User: The target is a bacterial Na+-translocating membrane potential-generating system MpsC domain-containing protein.

Target sequence: MSRQIHEFNDIIRKLRKSLFGKGPERIHTVFINDMAISTLYGNLSPSEQFIAKTPAGKEMVITARTRMIQSVYATAAPEGMEKLVNAKFVHLFSDIKIEDDIAVSVFLFDRPIDQSGQIGESMDETRQST

Starting nanobody, numbered sequentially: QVQLQESGGGLVQPGGSLRLSCIASGRTLIISSFGWFRQVPGKERTFVSGIIFYDGKTYYVNSVKGRFTISRDRAKNTVYLQMNSLKPEDTAVYYCAALSFPASKVYWGQGTQVTVSS

Predicted structure:
Amino acid sequence: MSRQIHEFNDIIRKLRKSLFGKGPERIHTVFINDMAISTLYGNLSPSEQFIAKTPAGKEMVITARTRMIQSVYATAAPEGMEKLVNAKFVHLFSDIKIEDDIAVSVFLFDRPIDQSGQIGESMDETRQST
Amino acid sequence: QVQLQESGGGLVQPGGSLRLSCIASGRTLIISSFGWFRQVPGKERTFVSGIIFYDGKTYYVNSVKGRFTISRDRAKNTVYLQMNSLKPEDTAVYYCAALSFPASKVYWGQGTQVTVSS
Repeated sequence: MSRQIHEFNDIIRKLRKSLFGKGPERIHTVFINDMAISTLYGNLSPSEQFIAKTPAGKEMVITARTRMIQSVYATAAPEGMEKLVNAKFVHLFSDIKIEDDIAVSVFLFDRPIDQSGQIGESMDETRQST
Repeated sequence: QVQLQESGGGLVQPGGSLRLSCIASGRTLIISSFGWFRQVPGKERTFVSGIIFYDGKTYYVNSVKGRFTISRDRAKNTVYLQMNSLKPEDTAVYYCAALSFPASKVYWGQGTQVTVSS
């Protein structure tokens, strides 16, 4: 994992901890063209796990988290992210699989974020698990 | 800090109705969602219903769907639980709960007794 990707994950982890009191247990990120695609594992806090003991409570917790994430990203990137990738943040697309506590975030930027240039963009396609 | 106060509990006959209220007070209003939990002696609190405070989306456990309605008044920082067609098995202490960001902490009220009996 490159130093840049490691720092990107740290920015995500810090933001999630500040928003929810707990960061994800594990993050896996790939950069491809103008996107950072992050998979986040183990997101729910102990308080949220207590509420989520029923299917209805679980659905409510996930929706509350999704709304909070969307509201935070509506106007700005996480602190330090744009400097790290040398690009302007455009959009976040996100979803979560409640059964496995796995979230996906796609960070779209206004230009390619692969610092290794042309060869890095090609290699990113080979790292995707299909 | 957030303080929650419930009201509206009481004694009612089967088939009757009660309306619970929960008002949030304190210094900050960063509450993402409200919920109602209930507890019978010797058991842990269980989720009954919840509402996302921002957009009003509601959630119910199956045992109360069609009988209970949760609603909110954003201007008053208040959430309501309208309980209709009450059954003896609805007898419990009902607690209001608020999920607050950023710490994802749950704040609890003191509880209000609901008793459904002949």

Model: All structures and binding effects here are model predictions, and experiments might show something different.

User: The first design is G50L/Y59M. What do these binder residues touch, and how does it fare?

Model: In CDR2, G50 only grazes target M60, while Y59 rests against target E59 and M60 and hydrogen bonds to T63. The design is predicted to bind more weakly, and no reliable complex emerges. Methionine cannot replace the tyrosine's hydroxyl, and leucine may crowd the glycine's site, but their effects cannot be separated.

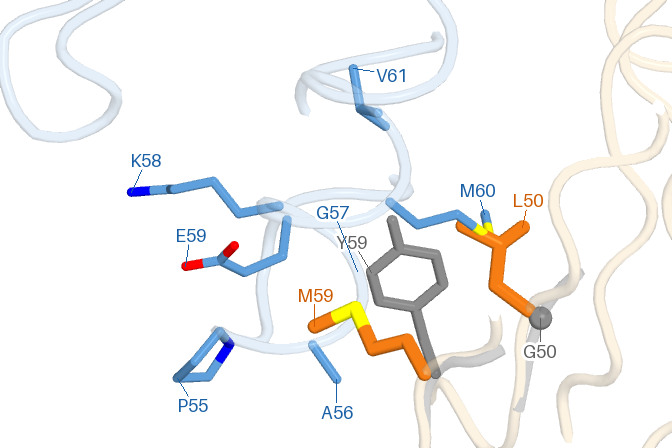
G50L/Y59M laid onto the parent's pose near target E59 and M60, with old side chains gray, new ones orange and target residues blue. Each close-up shows one of several predicted models, with close polar atoms joined by dashes; the description keeps to bonds found in a majority of the models.

User: What about F101K/S104R in CDR3?

Model: F101 lies against target F20, A64 and M68. S104 hydrogen bonds to the target's F20 backbone and touches E48. Predicted binding is reduced, with the binder's placement uncertain. A charge may suit the greasy patch poorly, or arginine may be too large for position 104.

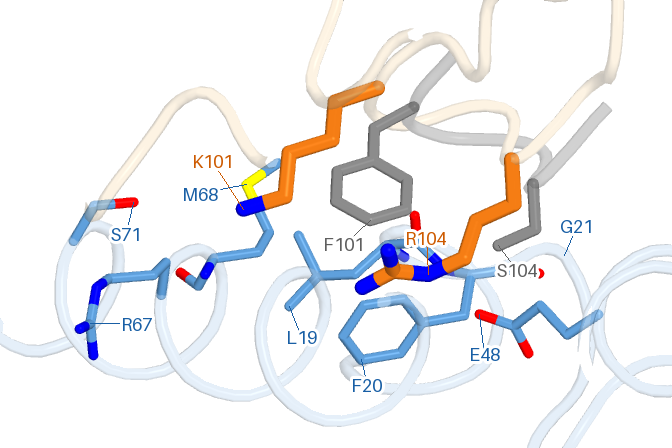
F101K/S104R laid onto the parent's pose near target F20, E48 and M68.

User: And K57R?

Model: Binder K57, in CDR2, just brushes target T63. The mutation is predicted to be deleterious and yields no dependable pose. Since the charge is preserved and the original contact is marginal, the contacts do not explain this.

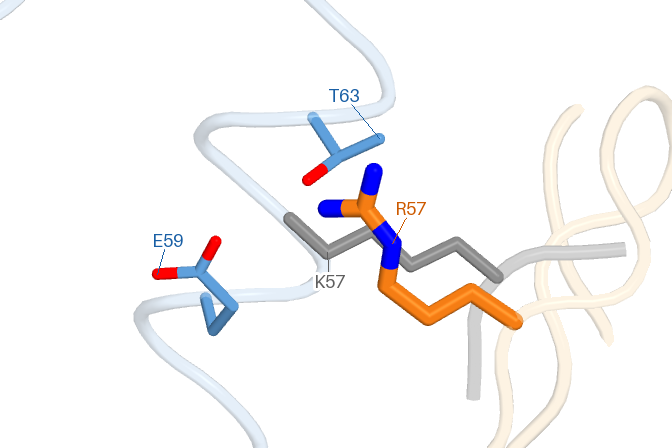
K57R beside target E59 and T63.

User: What does F101R do by itself?

Model: It replaces the ring that meets target F20, A64 and M68. This is a predicted loss, again without a trustworthy complex. Burying a charged group among nonpolar side chains is probably costly, which would also fit the design containing F101K.

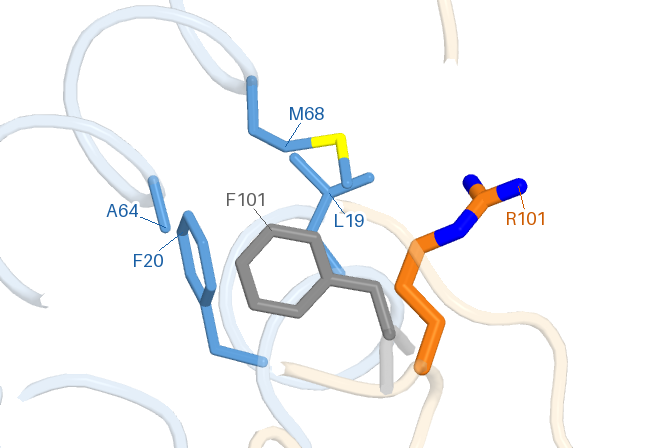
F101R near target L19, F20, A64 and M68.

User: How does V106L fare?

Model: V106, in CDR3, contacts target S47 and I51. The design is predicted to bind more tightly and becomes the parent sequence. L106 still meets I51, while binder S104 gains a backbone hydrogen bond to target S47 and loses contact with E48. The longer hydrophobic side chain may seat the loop better.

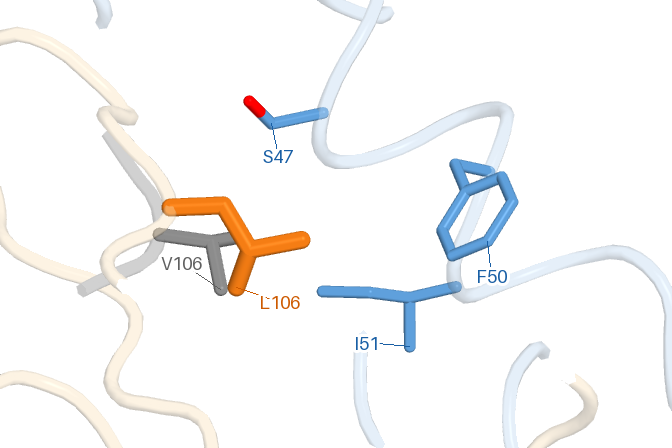
V106L beside target S47, F50 and I51.

User: What happens with Y59D?

Model: Binder Y59 covers target E59 and M60 and hydrogen bonds to T63. The mutation is predicted to be severely damaging, and the model cannot place the binder with confidence. Aspartate removes the ring and would bring a negative charge near target E59, both plausible penalties.

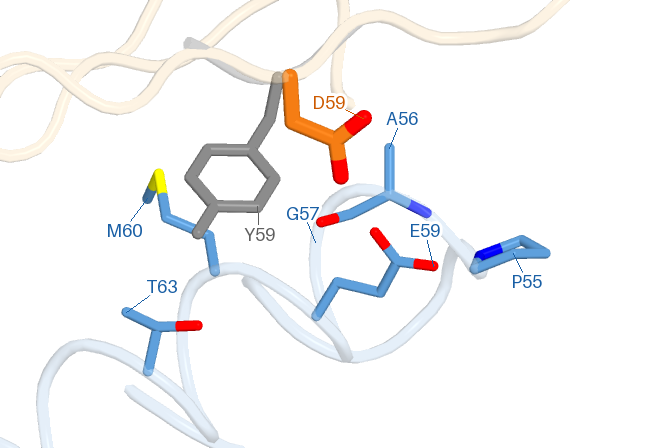
Y59D laid onto the parent's pose near target E59, M60 and T63.

User: And S104A?

Model: Binder S104 now touches target F20, hydrogen bonds to its backbone, and bonds through its own backbone to S47. Predicted binding is essentially unchanged, so the parent sequence stays. A104 touches target F20 and E48 and makes backbone hydrogen bonds to F20 and S45, while binder P102 loses its bond to F20. The serine hydroxyl appears dispensable.

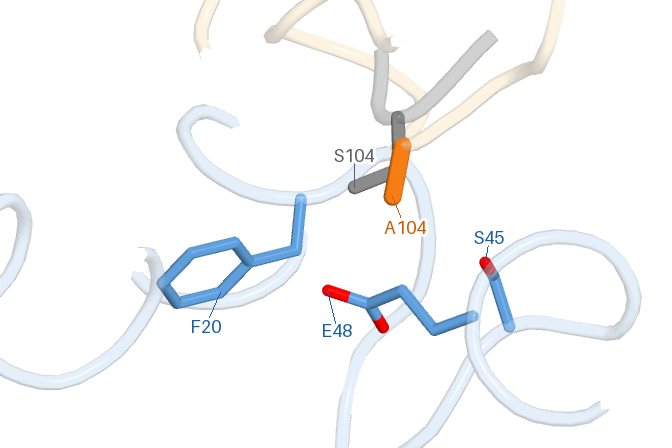
S104A among target F20, S45 and E48.

User: What about D55T/S104I?

Model: D55, in CDR2, forms a salt bridge with target R67, and S104 sits against target F20. The pair brings a large predicted loss and no credible pose. Threonine gives up the charge and isoleucine adds bulk near the target's backbone, so either could be responsible.

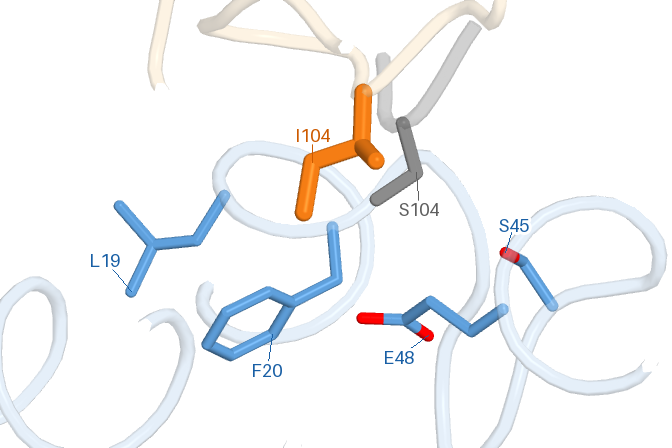
S104I near target L19, F20, S45 and E48.

User: How does P102S do?

Model: P102, in CDR3, leans on target L19 and makes backbone hydrogen bonds with F20 and G21. The mutation is predicted to be beneficial and joins V106L in the parent sequence. S102 itself only skims L19 and G21, but binder F101 gains a backbone bond to target G21 and contacts with E48 and R65. Binder S104 loses its bond to target S47. Removing proline's constraint may let the loop settle F101 more fully.

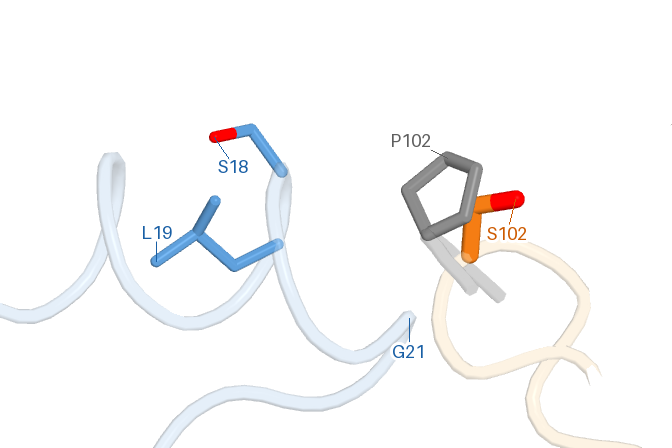
P102S beside target S18, L19 and G21.

User: What does S104T do in this loop?

Model: Binder S104 now rests on target G21. With threonine, the design is predicted to bind more weakly. The G21 contact remains, so the cause is not obvious. Limited room for a branched side chain would fit this result and the earlier ones with alanine, isoleucine and arginine.

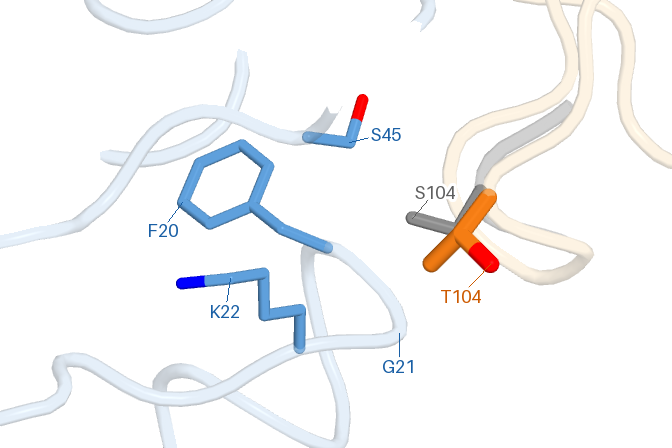
S104T near target F20, G21, K22 and S45.

User: And I52M/Y59K?

Model: I52, in CDR2, contacts target M60, T63 and A64, while Y59 engages E59, M60 and T63 on the same helix. Predicted binding is sharply reduced, and the pose is unresolved. Lysine might be expected to pair with target E59, but any such benefit seems outweighed by replacing both residues.

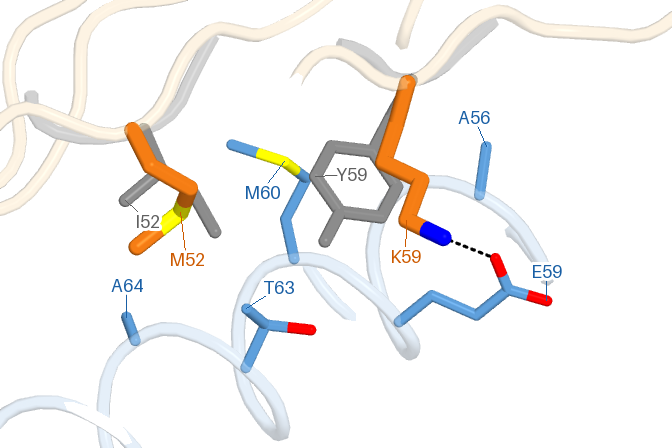
I52M/Y59K near target E59, M60, T63 and A64.

User: What about I52M alone?

Model: This changes only the binder's isoleucine against target M60, T63 and A64. It is predicted to be damaging, though less so than the pair, suggesting that Y59K adds to that loss. M52 reaches the same target residues, so isoleucine's advantage may lie in its stiffer, branched shape.

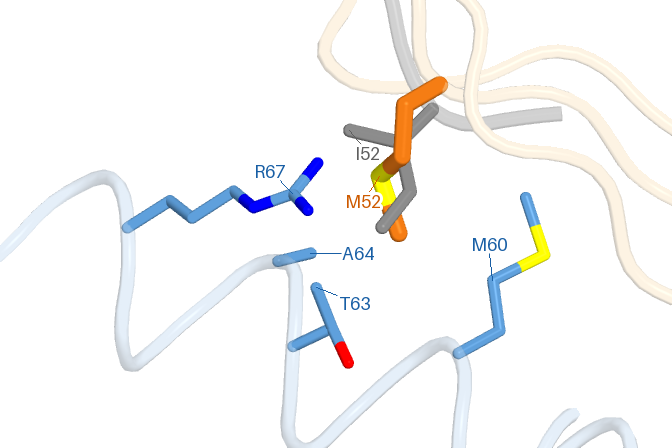
I52M against target M60, T63, A64 and R67.

User: How does Y59L fare?

Model: The binder's tyrosine supplies both packing on target E59 and M60 and the hydrogen bond to T63. Leucine gives a predicted loss. It keeps the packing but lacks the bond, and binder S33 leaves target M60. New contacts from binder I52 to target R67 and binder Y54 to target S71 do not compensate. The ring and hydroxyl together probably explain why tyrosine is preferred.

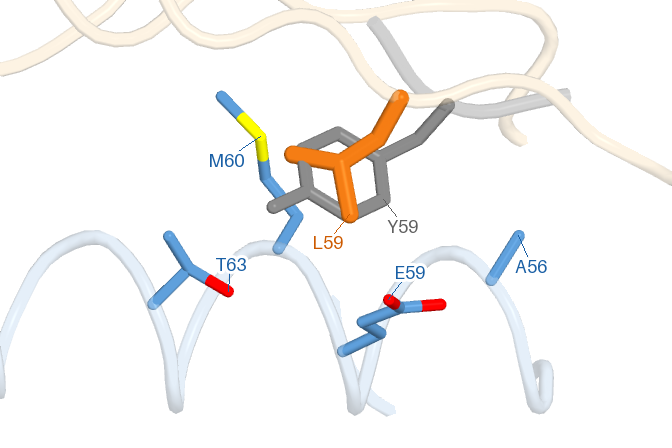
Y59L beside target A56, E59, M60 and T63.

User: And F101L?

Model: Binder F101 now contacts target F20, E48, A64, R65 and M68, with a backbone bond to G21. The mutation is predicted to be neutral and is not kept. Leucine touches the same side chains, although the G21 bond disappears. Given the results with lysine and arginine, this site seems to need hydrophobic bulk, not necessarily a ring.

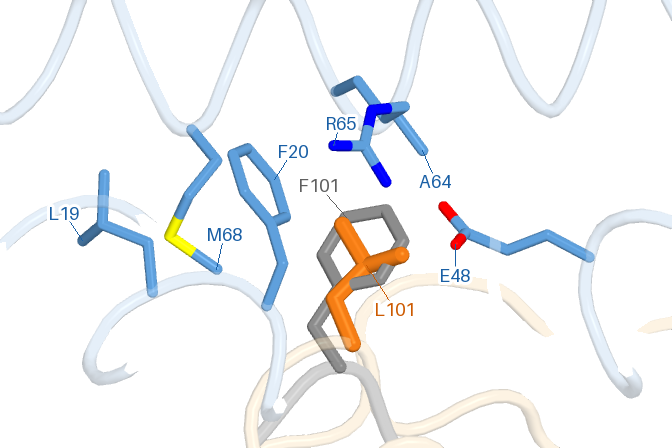
F101L among target F20, E48, A64, R65 and M68.

User: What does Y54W do?

Model: Y54, in CDR2, lies against target R67. Tryptophan is predicted to be tolerated without a clear gain, so the parent sequence stays. W54 contacts target A64 and M68 instead, apparently trading one patch for another of similar value.

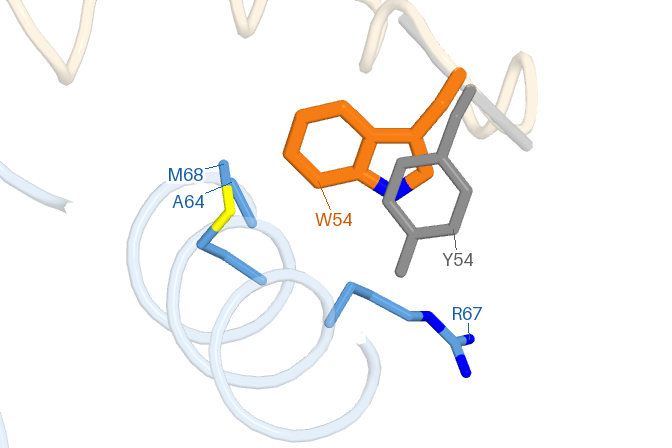
Y54W near target A64, R67 and M68.

User: What about L106M?

Model: Binder L106 touches target I51, and its backbone hydrogen bonds to S47. Predicted binding is reduced. M106 keeps both interactions and also packs against S47, so the contacts alone do not account for the loss. Leucine may offer a better fit than either the shorter valine or the more flexible methionine.

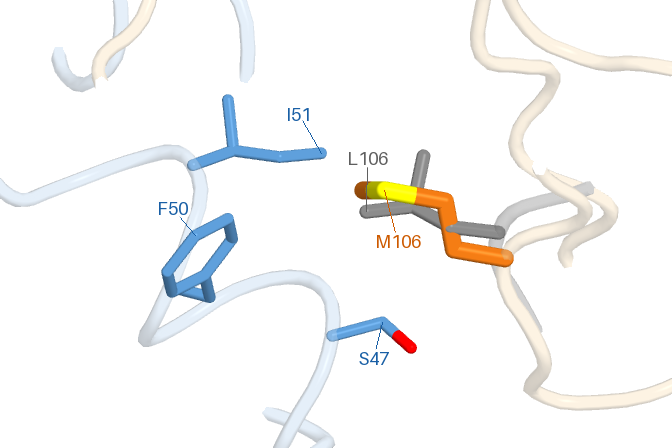
L106M beside target S47, F50 and I51.

User: And D55E?

Model: In the current parent sequence, binder D55 scarcely reaches target R67. The mutation is predicted to be neutral and is not carried forward. The longer E55 lies against R67 and restores the salt bridge, but solvent exposure and added flexibility may cancel the benefit.

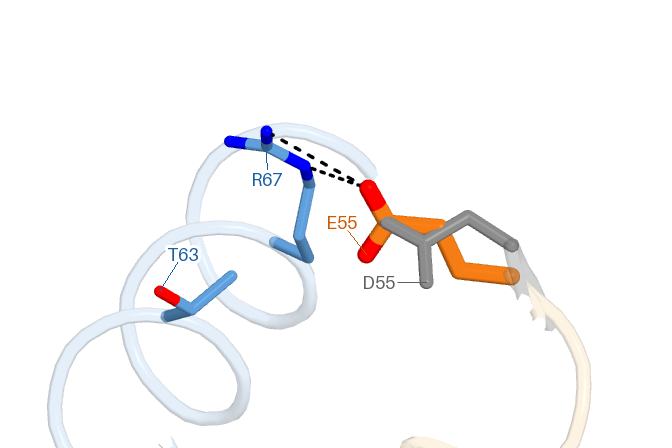
D55E near target T63 and R67.

User: How does S33V/S104A fare?

Model: S33, in CDR1, touches target M60, and S104 touches target G21. The design is predicted to bind more tightly and becomes the parent sequence. V33 and A104 keep those contacts, while binder F101 loses target M68. Valine plausibly suits methionine's nonpolar side chain better than serine does. However, S104A was neutral only in an earlier loop, before P102S, so neither mutation can take sole credit.

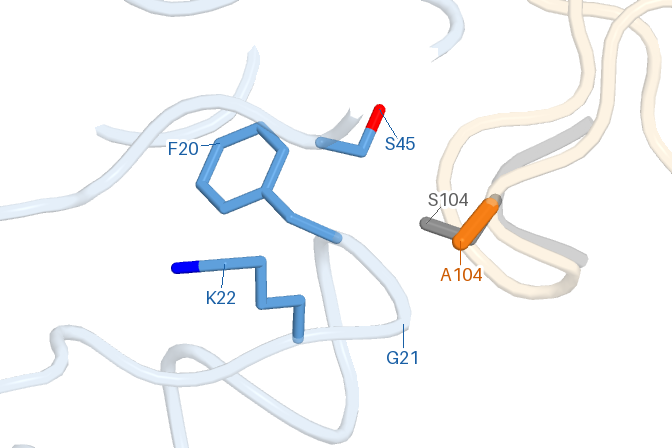
S104A near target F20, G21, K22 and S45.

User: Which design is best overall?

Model: S33V/P102S/S104A/V106L is predicted to bind much more tightly than the starting nanobody, with a confidently modelled interface.

Its sequence is: QVQLQESGGGLVQPGGSLRLSCIASGRTLIISVFGWFRQVPGKERTFVSGIIFYDGKTYYVNSVKGRFTISRDRAKNTVYLQMNSLKPEDTAVYYCAALSFSAAKLYWGQGTQVTVSS

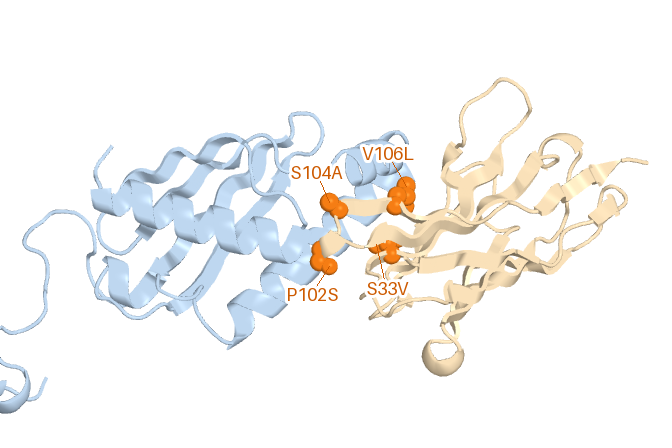
The final complex, with the target pale blue, the binder pale orange and side chains that differ from the start as orange spheres.

User: What does this target want from a binder?

Model: The predictions favor well-fitted, mostly nonpolar side chains against its helices. Around target M60, T63 and A64, they favor the binder's branched I52 and its Y59, which hydrogen bonds to T63, with V33 alongside. Binder position 101 calls for a hydrophobe such as phenylalanine or leucine against target F20 and A64, and position 106 for leucine against target I51. Near target L19 and G21, serine is preferred to proline at binder 102, and a small serine or alanine suits 104.

The framework contributes too, though it is never mutated here. Binder F37 and W108 meet target F50, binder F47 lies against target A56, G57 and M60, and binder E44 forms a salt bridge with target K53.

The predictions argue against positive charge at binder 101, larger side chains at 104, methionine at 52 or 106, arginine at 57, and every tested replacement of Y59. A larger ring at 54 or a restored salt bridge at 55 brings no predicted gain.